Editing a nanobody against Arabidopsis CPL3

The target is RNA polymerase II C-terminal domain phosphatase-like 3 (CPL3) from Arabidopsis thaliana.

Target sequence: FASQKLSLVLDIDHTLLNSAKFNEVESRHEEILRKKEEQDREKPYRHLFRFLHMGMWTKLRPGIWNFLEKASKLYELHLYTMGNKLYATEMAKLLDPKGVLFNGRVISKGDDGDPLDGDERVPKSKDLEGVMGMESSVVIIDDSVRVWPQHKMNLIAVERYLYFPCSRRQFGLLGPSLLEL

Starting nanobody, numbered sequentially along the chain: EVQLVESGGGLVQPGGSLRLSCAASGFTFSDYWMAWYRQAPGKGRELVAGIYSGGSTVYADSVKGRFTISRDNAKNTLYLQMNSLRPEDTAVYYCARVESSYGEGWTDYWGQGTLVTVSS

Modelled complex:
């Protein structure tokens, strides 16, 4: 008797990973990152990436690989980002190198806008449009409550993952970032 | 002030070729990801091709093997070479700049668009 899986909607940035553009990283921190990245390459599951083609560093949240494996057995996984499709495609490849987790269930909002009508900014928000299944059967994991003006009963808010100093500054936070510890 | 000015659109027969250009100014072109989007009448806007600051490229499945995105950082120009054109490629094509600060990529500037019509 097969049962239907619930849907799990995953935010990317500050939820599963943290990224920083090369020019957002100070020289002293880049030296540390390069050494850490070399050491990370020796591990069976990588968590730190230097993406020359995108011009950025990406650090995956600890435990992410085990989480995705287990979650995929219980849920239909969706990625949902306020980034554009170009960014979303690369992060989906990073998180699902074998292409077996998300199966095209990737939603990006960073391409929204109508260049023909003169872009009046609609407040950026997420909703469950485009997520298959009953709304009551969807679980959302996101670091930002504000981007979900609806669906708060479905939302599990998580602590932001802030590895890079620039990311802490973006959110106005004092003290060292995880890279600095 | 950021400016993106597309050119090279026009009418072309099925199977034909066309090269779009986008002249960029007002920013350090080589630091940004760039993309081509298109919007057919009555349809939503879709990503056609993207090119990262480091030069790697991404294509929509519908254009793979037919279209080539490229950039010339010395001339601040983005290109789209379109080959084996089909009527389904008829759309307004937009040059776009992609901001990647703080780890997200989002499109923050659009050109005016250039019309490509593919019909016999």
């Amino acid at each position: 008797f097969a049962s239907q899986k619930l849907s799990l909607v995953l935010d990317i940035d500050h939820t599963l990973l943290n990224s920083a553009k090369f020019n957002e990283v100070e020289s002293r921190h880049e030296e540390i990152l390069r050494k850490k990245e070399e050491q990370d390459r020796e591990k069976p599951y990588r968590h730190l990436f230097r993406f020359l083609h995108m011009g950025m560093w990406t650090k995956l949240r600890p435990g992410i690989w085990n989480f995705l494996e287990k979650a995929s057995k219980l849920y239909e996984l969706h990625l949902y980002t306020m980034g554009n499709k170009l960014y979303a495609t690369e992060m989906a490849k990073l998180l699902d190198p074998k292409g077996v987790l998300f199966n095209g269930r990737v939603i990006s909002k960073g391409d929204d806008g109508d260049p023909l009508d003169g872009d009046e900014r609609v407040p950026k928000s997420k909703d469950l449009e485009g997520v298959m299944g009953m709304e009551s059967s969807v679980v959302i994991i996101d670091d930002s409550v504000r981007v979900w003006p609806q669906h708060k009963m479905n939302l599990i808010a998580v602590e932001r993952y802030l590895y890079f100093p620039c990311s802490r500054r973006q959110f106005g936070l004092l003290g060292p970032s995880l890279l600095e510890l | 002030e950021v400016q993106l000015v597309e050119s090279g659109g026009g009418l072309v027969q099925p199977g034909g070729s066309l090269r779009l250009s986008c002249a960029a100014s007002g920013f350090t072109f080589s630091d940004y990801w760039m993309a081509w989007y298109r919007q057919a009448p009555g349809k939503g806007r879709e990503l056609v091709a993207g090119i990262y600051s480091g030069g790697s490229t991404v294509y929509a499945d519908s254009v793979k093997g037919r279209f080539t995105i490229s950039r010339d950082n010395a001339k601040n120009t983005l290109y789209l070479q379109m080959n084996s054109l089909r009527p389904e490629d008829t759309a307004v094509y937009y040059c776009a700049r992609v901001e990647s600060s703080y780890g997200e990529g989002w499109t923050d500037y659009w050109g005016q668009g250039t019309l490509v019509t593919v019909s016999s």

All structures and outcomes here are computed, so each verdict reflects a predicted interface and not a measured affinity.

The first design makes two edits to the starting binder, Val58Tyr in CDR2 and Trp106Phe in CDR3. Val58 rests against target Leu86, and Trp106 against target Gly110. Predicted binding is much weaker, and the start remains the running best. The edited binder has no reliable placement on the target, so its contacts cannot explain the loss, and neither edit can be blamed alone.

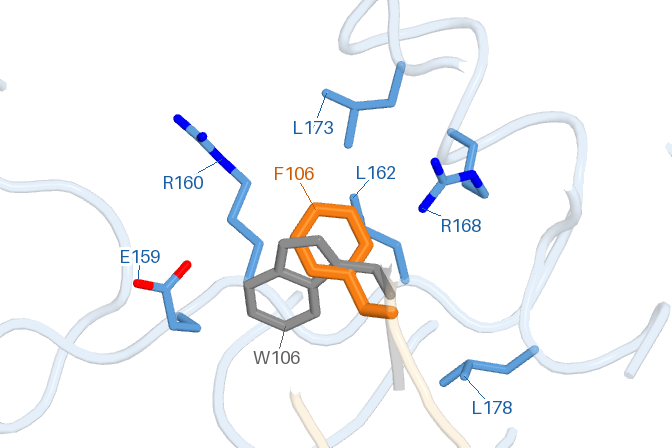
Trp106Phe, with the old binder laid onto the new pose, the old side chain in gray, the new one in orange, and target residues including Glu159, Arg160 and Leu162 in blue. Only one of the repeated predictions is pictured each time, with dashes for its possible hydrogen bonds; a bond that most other predictions lack is treated as absent in the text.

The second design pairs Trp106Phe with Ser30Asp in CDR1. Trp106 lies against target Gly110, while Ser30 has no lasting contact. The pair is predicted to be neutral and is not kept. Asp30 stays free of the target, Phe106 meets target Met82, Gly83 and Val122, and the backbone of binder Asp108 gains a hydrogen bond to target Arg121. A smaller aromatic ring seems acceptable at 106, so it is unlikely to be the sole cause of the earlier loss.

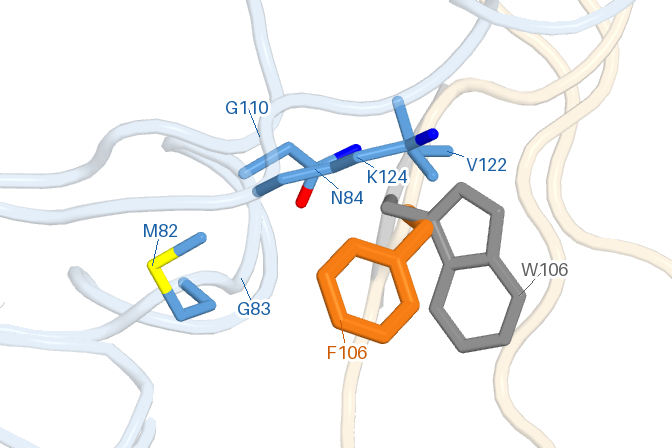
Trp106Phe among target Met82, Gly83, Asn84, Gly110, Val122 and Lys124.

The third design combines Val58Tyr with the framework edits Gly44Lys and Thr77Ser. Of the old residues, only Val58 has a steady partner, target Leu86. The calculation strongly favors this combination, which becomes the running best. Tyr58 keeps that contact and extends to target Thr89, while Lys44 and Ser77 make no consistent contact. Binder Asp108 gains a backbone hydrogen bond to target Arg121, binder Trp110 meets target Gly113, and binder Thr107 loses its backbone bond with target Gly110. The larger ring may help by covering more of the target helix. However, the same tyrosine is present in the first design, so any benefit depends on the accompanying edits.

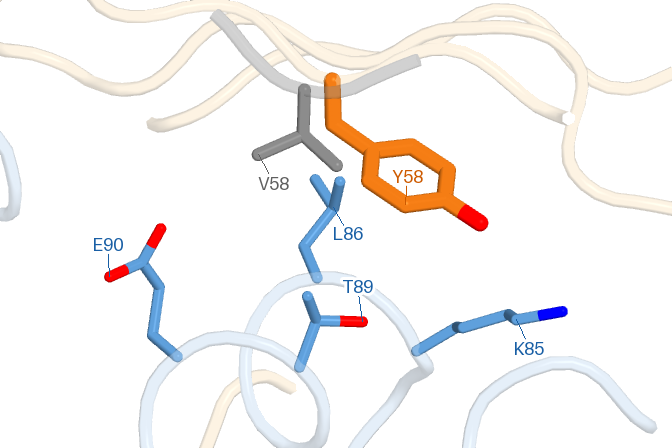
Val58Tyr beside target Lys85, Leu86, Thr89 and Glu90.

The fourth design introduces Ser56Asn and Trp106Tyr. In the running best, Ser56 sits against target His53, and Trp106 only grazes target Met82 and Asn84. These edits are predicted to weaken binding and are dropped. Asn56 still touches target His53, and Tyr106 meets target Val122. Despite gains such as a salt bridge from binder Lys44 to target Glu129, the binder loses hydrogen bonds from its Ser53 to the target Met54 backbone and from its Asp108 to target Arg121. Binder Tyr58 also leaves target Thr89. A disturbed CDR2 fit is plausible, though this pair does not reveal which edit is responsible.

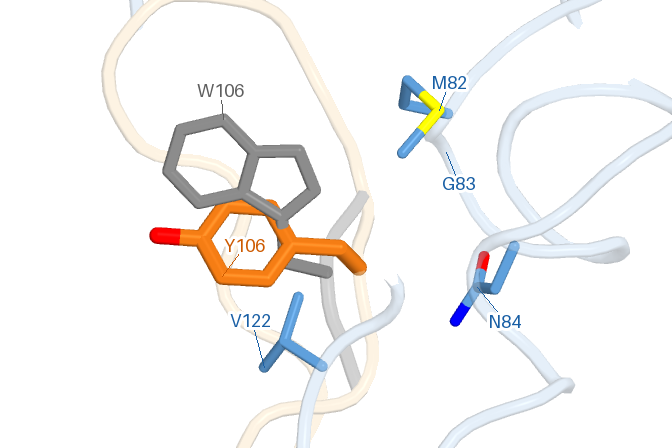
Trp106Tyr with target Met82, Gly83, Asn84 and Val122.

The fifth design restores a starting residue with Ser77Thr and adds Ser100Thr in CDR3. Ser77 has no stable target partner, and Ser100 only brushes target Lys21 and Met56. Predicted binding is stronger, and both edits pass into the running best. Thr77 remains out of steady contact, whereas Thr100 settles against target Met56. The backbone of binder Asp31 gives up a hydrogen bond to target Lys21. Threonine's extra methyl group suits a nonpolar methionine, which may explain the gain, although the edit is not tested alone.

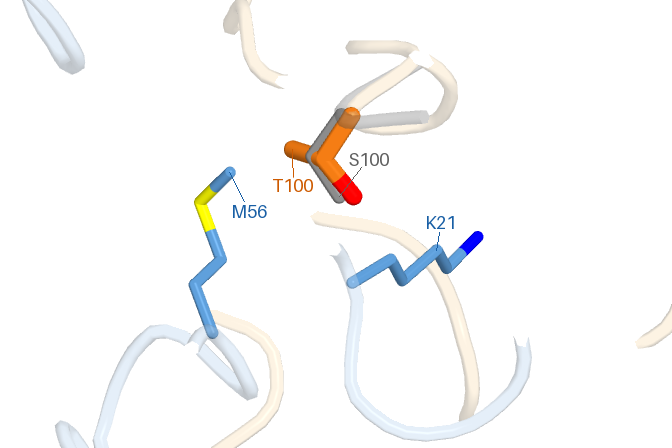
Ser100Thr next to target Lys21 and Met56.

The sixth design carries Ala60Asp and Trp106Tyr. Framework Ala60 makes no regular contact, and Trp106 now leans on target Val122. Predicted binding is essentially unchanged, so the running best stands. Asp60 only skims target Lys85, and Tyr106 keeps the contact with target Val122. Binder Tyr109 gains a hydrogen bond to target Arg121, while binder Tyr58 loses target Thr89. Tyrosine appears tolerable at 106, which shifts suspicion in the fourth design toward Ser56Asn.

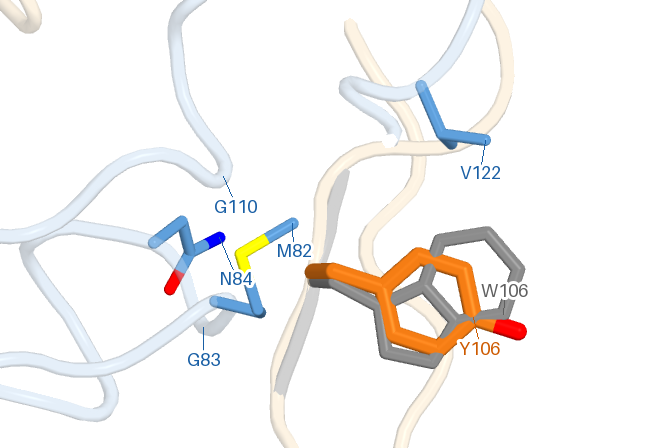
Trp106Tyr near target Met82, Gly83, Asn84, Gly110 and Val122.

The seventh design has a single CDR3 edit, Gly105Leu. The glycine shares a backbone-to-backbone hydrogen bond with target Asn84. The edit is predicted to be strongly deleterious and is discarded. Leu105 preserves that bond and adds packing against target Met56 and Tyr87, but contacts shift elsewhere. Binder Tyr102 reaches target His14 and Phe171, binder Glu99 loses its salt bridge with target Lys21, binder Tyr52 loses its hydrogen bond to the target Leu86 backbone, and binder Tyr58 leaves target Thr89. Glycine probably permits a loop shape or close approach that leucine cannot, and new hydrophobic contact does not repay the disruption.

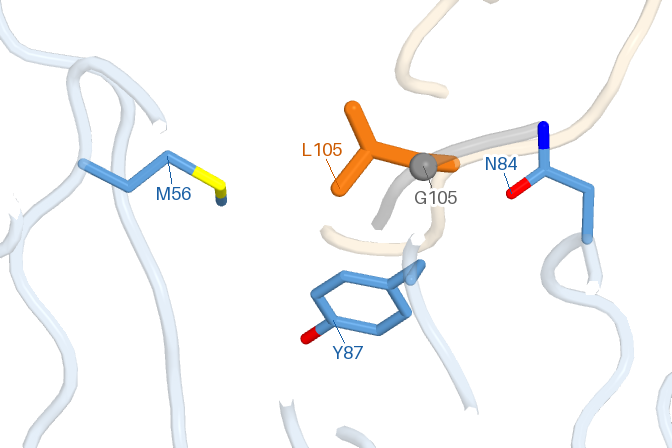
Gly105Leu with target Met56, Asn84 and Tyr87.

The eighth design makes Met34Leu in CDR1, where the methionine has only marginal contact with target Leu86. The calculation is indifferent, and the edit is not retained. Leu34 is just as marginal, which may be why the swap matters little. Binder Tyr109 gains a hydrogen bond to target Arg121, while binder Thr100 leaves target Met56 and binder Gly103 loses its backbone bond to target Tyr87. Neither lost contact therefore looks indispensable.

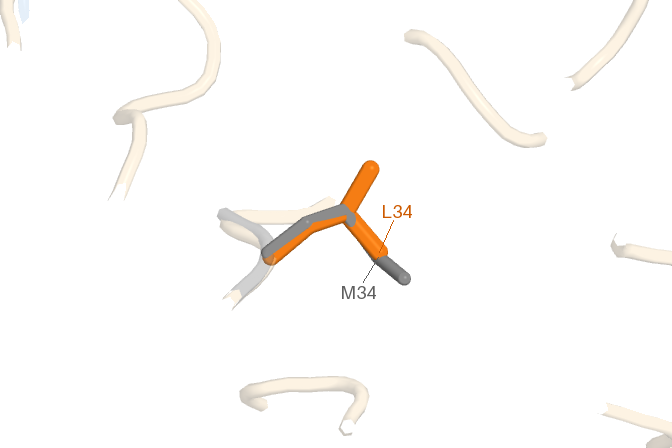
Met34Leu, with no target residue close enough to be drawn.

The ninth design brings together Tyr58Trp, Leu78Val and Val98Thr. Tyr58 covers target Leu86 and Thr89, framework Leu78 has no steady contact, and Val98 in CDR3 lightly touches target Asn84 and Leu86. Predicted binding is slightly stronger, making this the running best. Trp58 spans target Lys85, Leu86 and Thr89, Thr98 hydrogen bonds to target Asn84, and Val78 stays out of the interface. Binder Glu104 also gains contact with target Met82 and Gly83, including a hydrogen bond to the methionine's backbone. Broader coverage of the helix and a hydroxyl beside the asparagine could each contribute, but the small gain cannot be assigned to one edit.

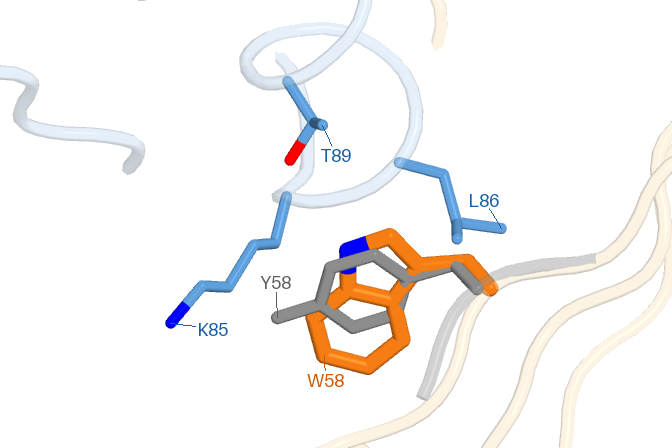
Tyr58Trp alongside target Lys85, Leu86 and Thr89.

The tenth design contains Pro87Ala and Tyr102Phe. Framework Pro87 has no regular target partner, while Tyr102 in CDR3 lies against target Gln170 and hydrogen bonds through its backbone to target Glu24. The edits are predicted to be neutral and are left behind. Ala87 finds no partner either, and Phe102 keeps both interactions, suggesting that neither needs the tyrosine hydroxyl. New contacts from binder Tyr109 and Trp110 to target Arg121 and Gly113, respectively, bring no evident benefit.

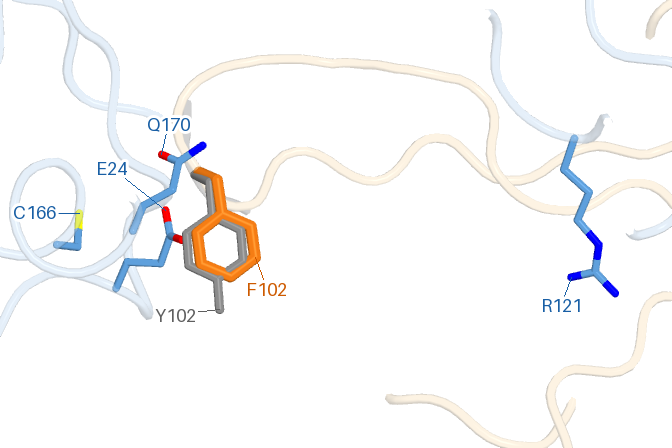
Tyr102Phe with target Glu24, Arg121, Cys166 and Gln170.

The eleventh design makes Asp31Ala and Gly103Leu. Asp31 hydrogen bonds to target Asn23, and the Gly103 backbone to target Tyr87. This pair is heavily disfavored by the calculation, and the running best holds. Both bonds disappear, leaving Ala31 faintly touching target Lys21 and Asn23, and Leu103 just reaching target Met82. Binder residues 100 to 102 find new contacts, but binder Trp33, Tyr52 and Trp58 lose target Met56, His53 and Thr89, respectively. Removing a polar anchor, adding bulk at a loop glycine, or both may unsettle the wider interface.

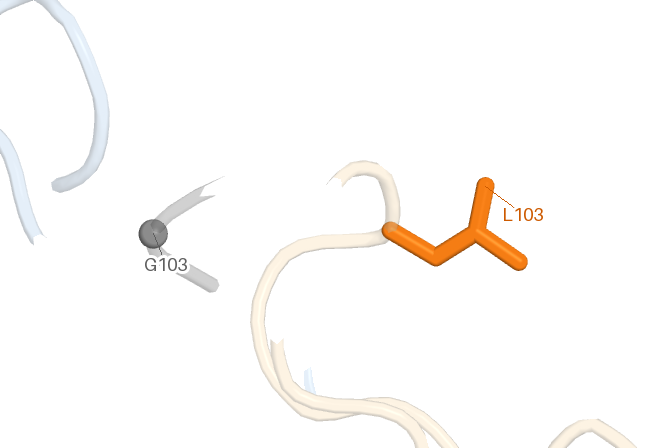
Gly103Leu, with the old binder laid onto the new pose and no target residue near enough to be drawn.

The twelfth design joins Tyr102Phe to Trp106Tyr. Tyr102 engages target Glu24 and Gln170, and Trp106 in this running best rests on target Arg121. Predicted binding stays about the same, and neither edit is adopted. Phe102 retains its predecessor's contacts, Tyr106 lies against target Val122, and binder Thr107 loses the backbone bond to target Gly110 that is present again in the running best. Both edited positions seem to accept these exchanges of one aromatic ring for another.

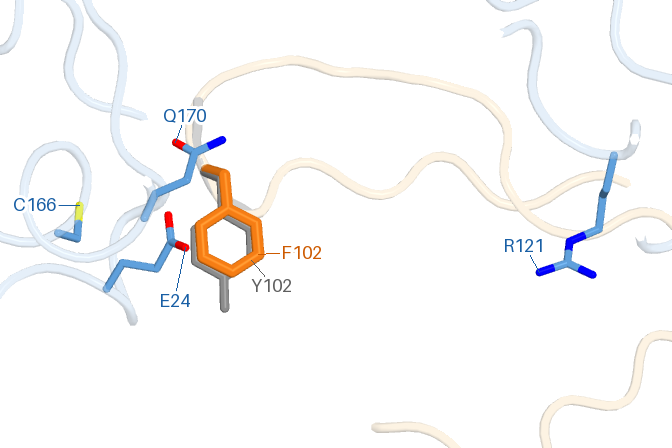
Tyr102Phe, made together with Trp106Tyr, near target Glu24, Arg121, Cys166 and Gln170.

The thirteenth design makes Tyr102Phe alone, again replacing the residue that contacts target Glu24 and Gln170. The edit is predicted to be neutral, so tyrosine stays. Phe102 holds the same backbone hydrogen bond and the same packing, which is more direct evidence that the hydroxyl contributes little.

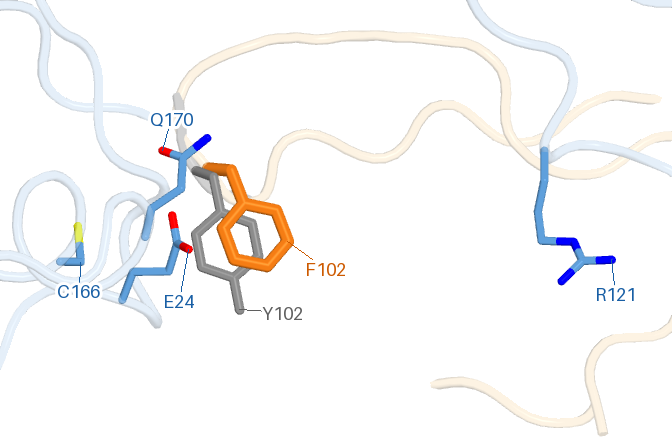
Tyr102Phe on its own, with target Glu24, Arg121, Cys166 and Gln170.

The fourteenth design makes Thr77Ser, at a framework position without steady target contact. The calculation shows no preference, and threonine remains. Ser77 also lacks a partner. Binder Ser53 gains a backbone bond with target His53 and binder Tyr109 meets target Pro115 and Leu116, to no apparent advantage. Although the background differs, this suggests that the gains in the third and fifth designs come from edits outside position 77.

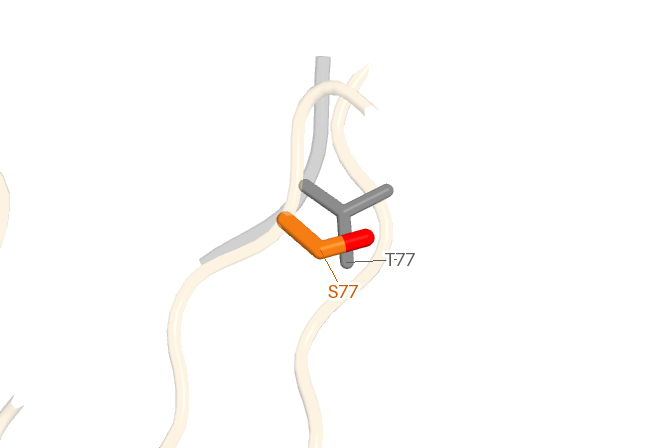
Thr77Ser, with no target residue within drawing distance.

The overall best is the ninth design, which differs from the start by Gly44Lys, Val58Trp, Leu78Val, Val98Thr and Ser100Thr. Its interface is modelled with confidence, and its predicted binding is much stronger than that of the start.

Final sequence: EVQLVESGGGLVQPGGSLRLSCAASGFTFSDYWMAWYRQAPGKKRELVAGIYSGGSTWYADSVKGRFTISRDNAKNTVYLQMNSLRPEDTAVYYCARTETSYGEGWTDYWGQGTLVTVSS

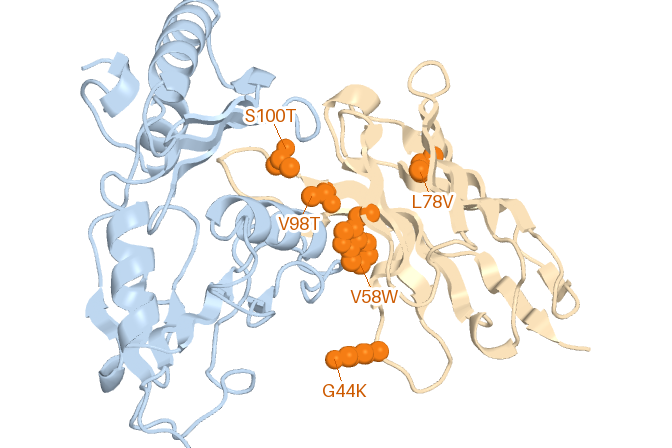
The whole final complex, with the target in pale blue, the binder in pale orange and the side chains that differ from the start as orange spheres.

The predictions favor a binder that lays aromatic side chains over the target's His53 to Met56 stretch and its Lys85 to Glu90 helix. Binder Trp33 and Tyr52 bridge these surfaces with packing and hydrogen bonds, though neither is varied here. A large aromatic at binder position 58 extends the coverage to target Thr89, with a benefit that depends on the accompanying edits. Threonines at binder positions 98 and 100 belong to favored combinations, offering a hydroxyl to target Asn84 and nonpolar surface to target Met56. Around this core, the best model keeps polar links from binder Asp31 to target Asn23, binder Glu99 to target Lys21, and binder Tyr37 and Arg45 to target Asp111.

In CDR3, the calculation favors keeping glycine at 105 and probably at 103, where the backbone bonds to target Asn84 and Tyr87, respectively. It accepts tyrosine or phenylalanine at binder position 102, and no design replacing Trp106 shows an advantage. The changes to avoid, as predicted, are bulk at binder Gly105 and the pairs Asp31Ala with Gly103Leu, Ser56Asn with Trp106Tyr, and Val58Tyr with Trp106Phe. Added contact seems to be favored only when the fit of the surrounding loops survives.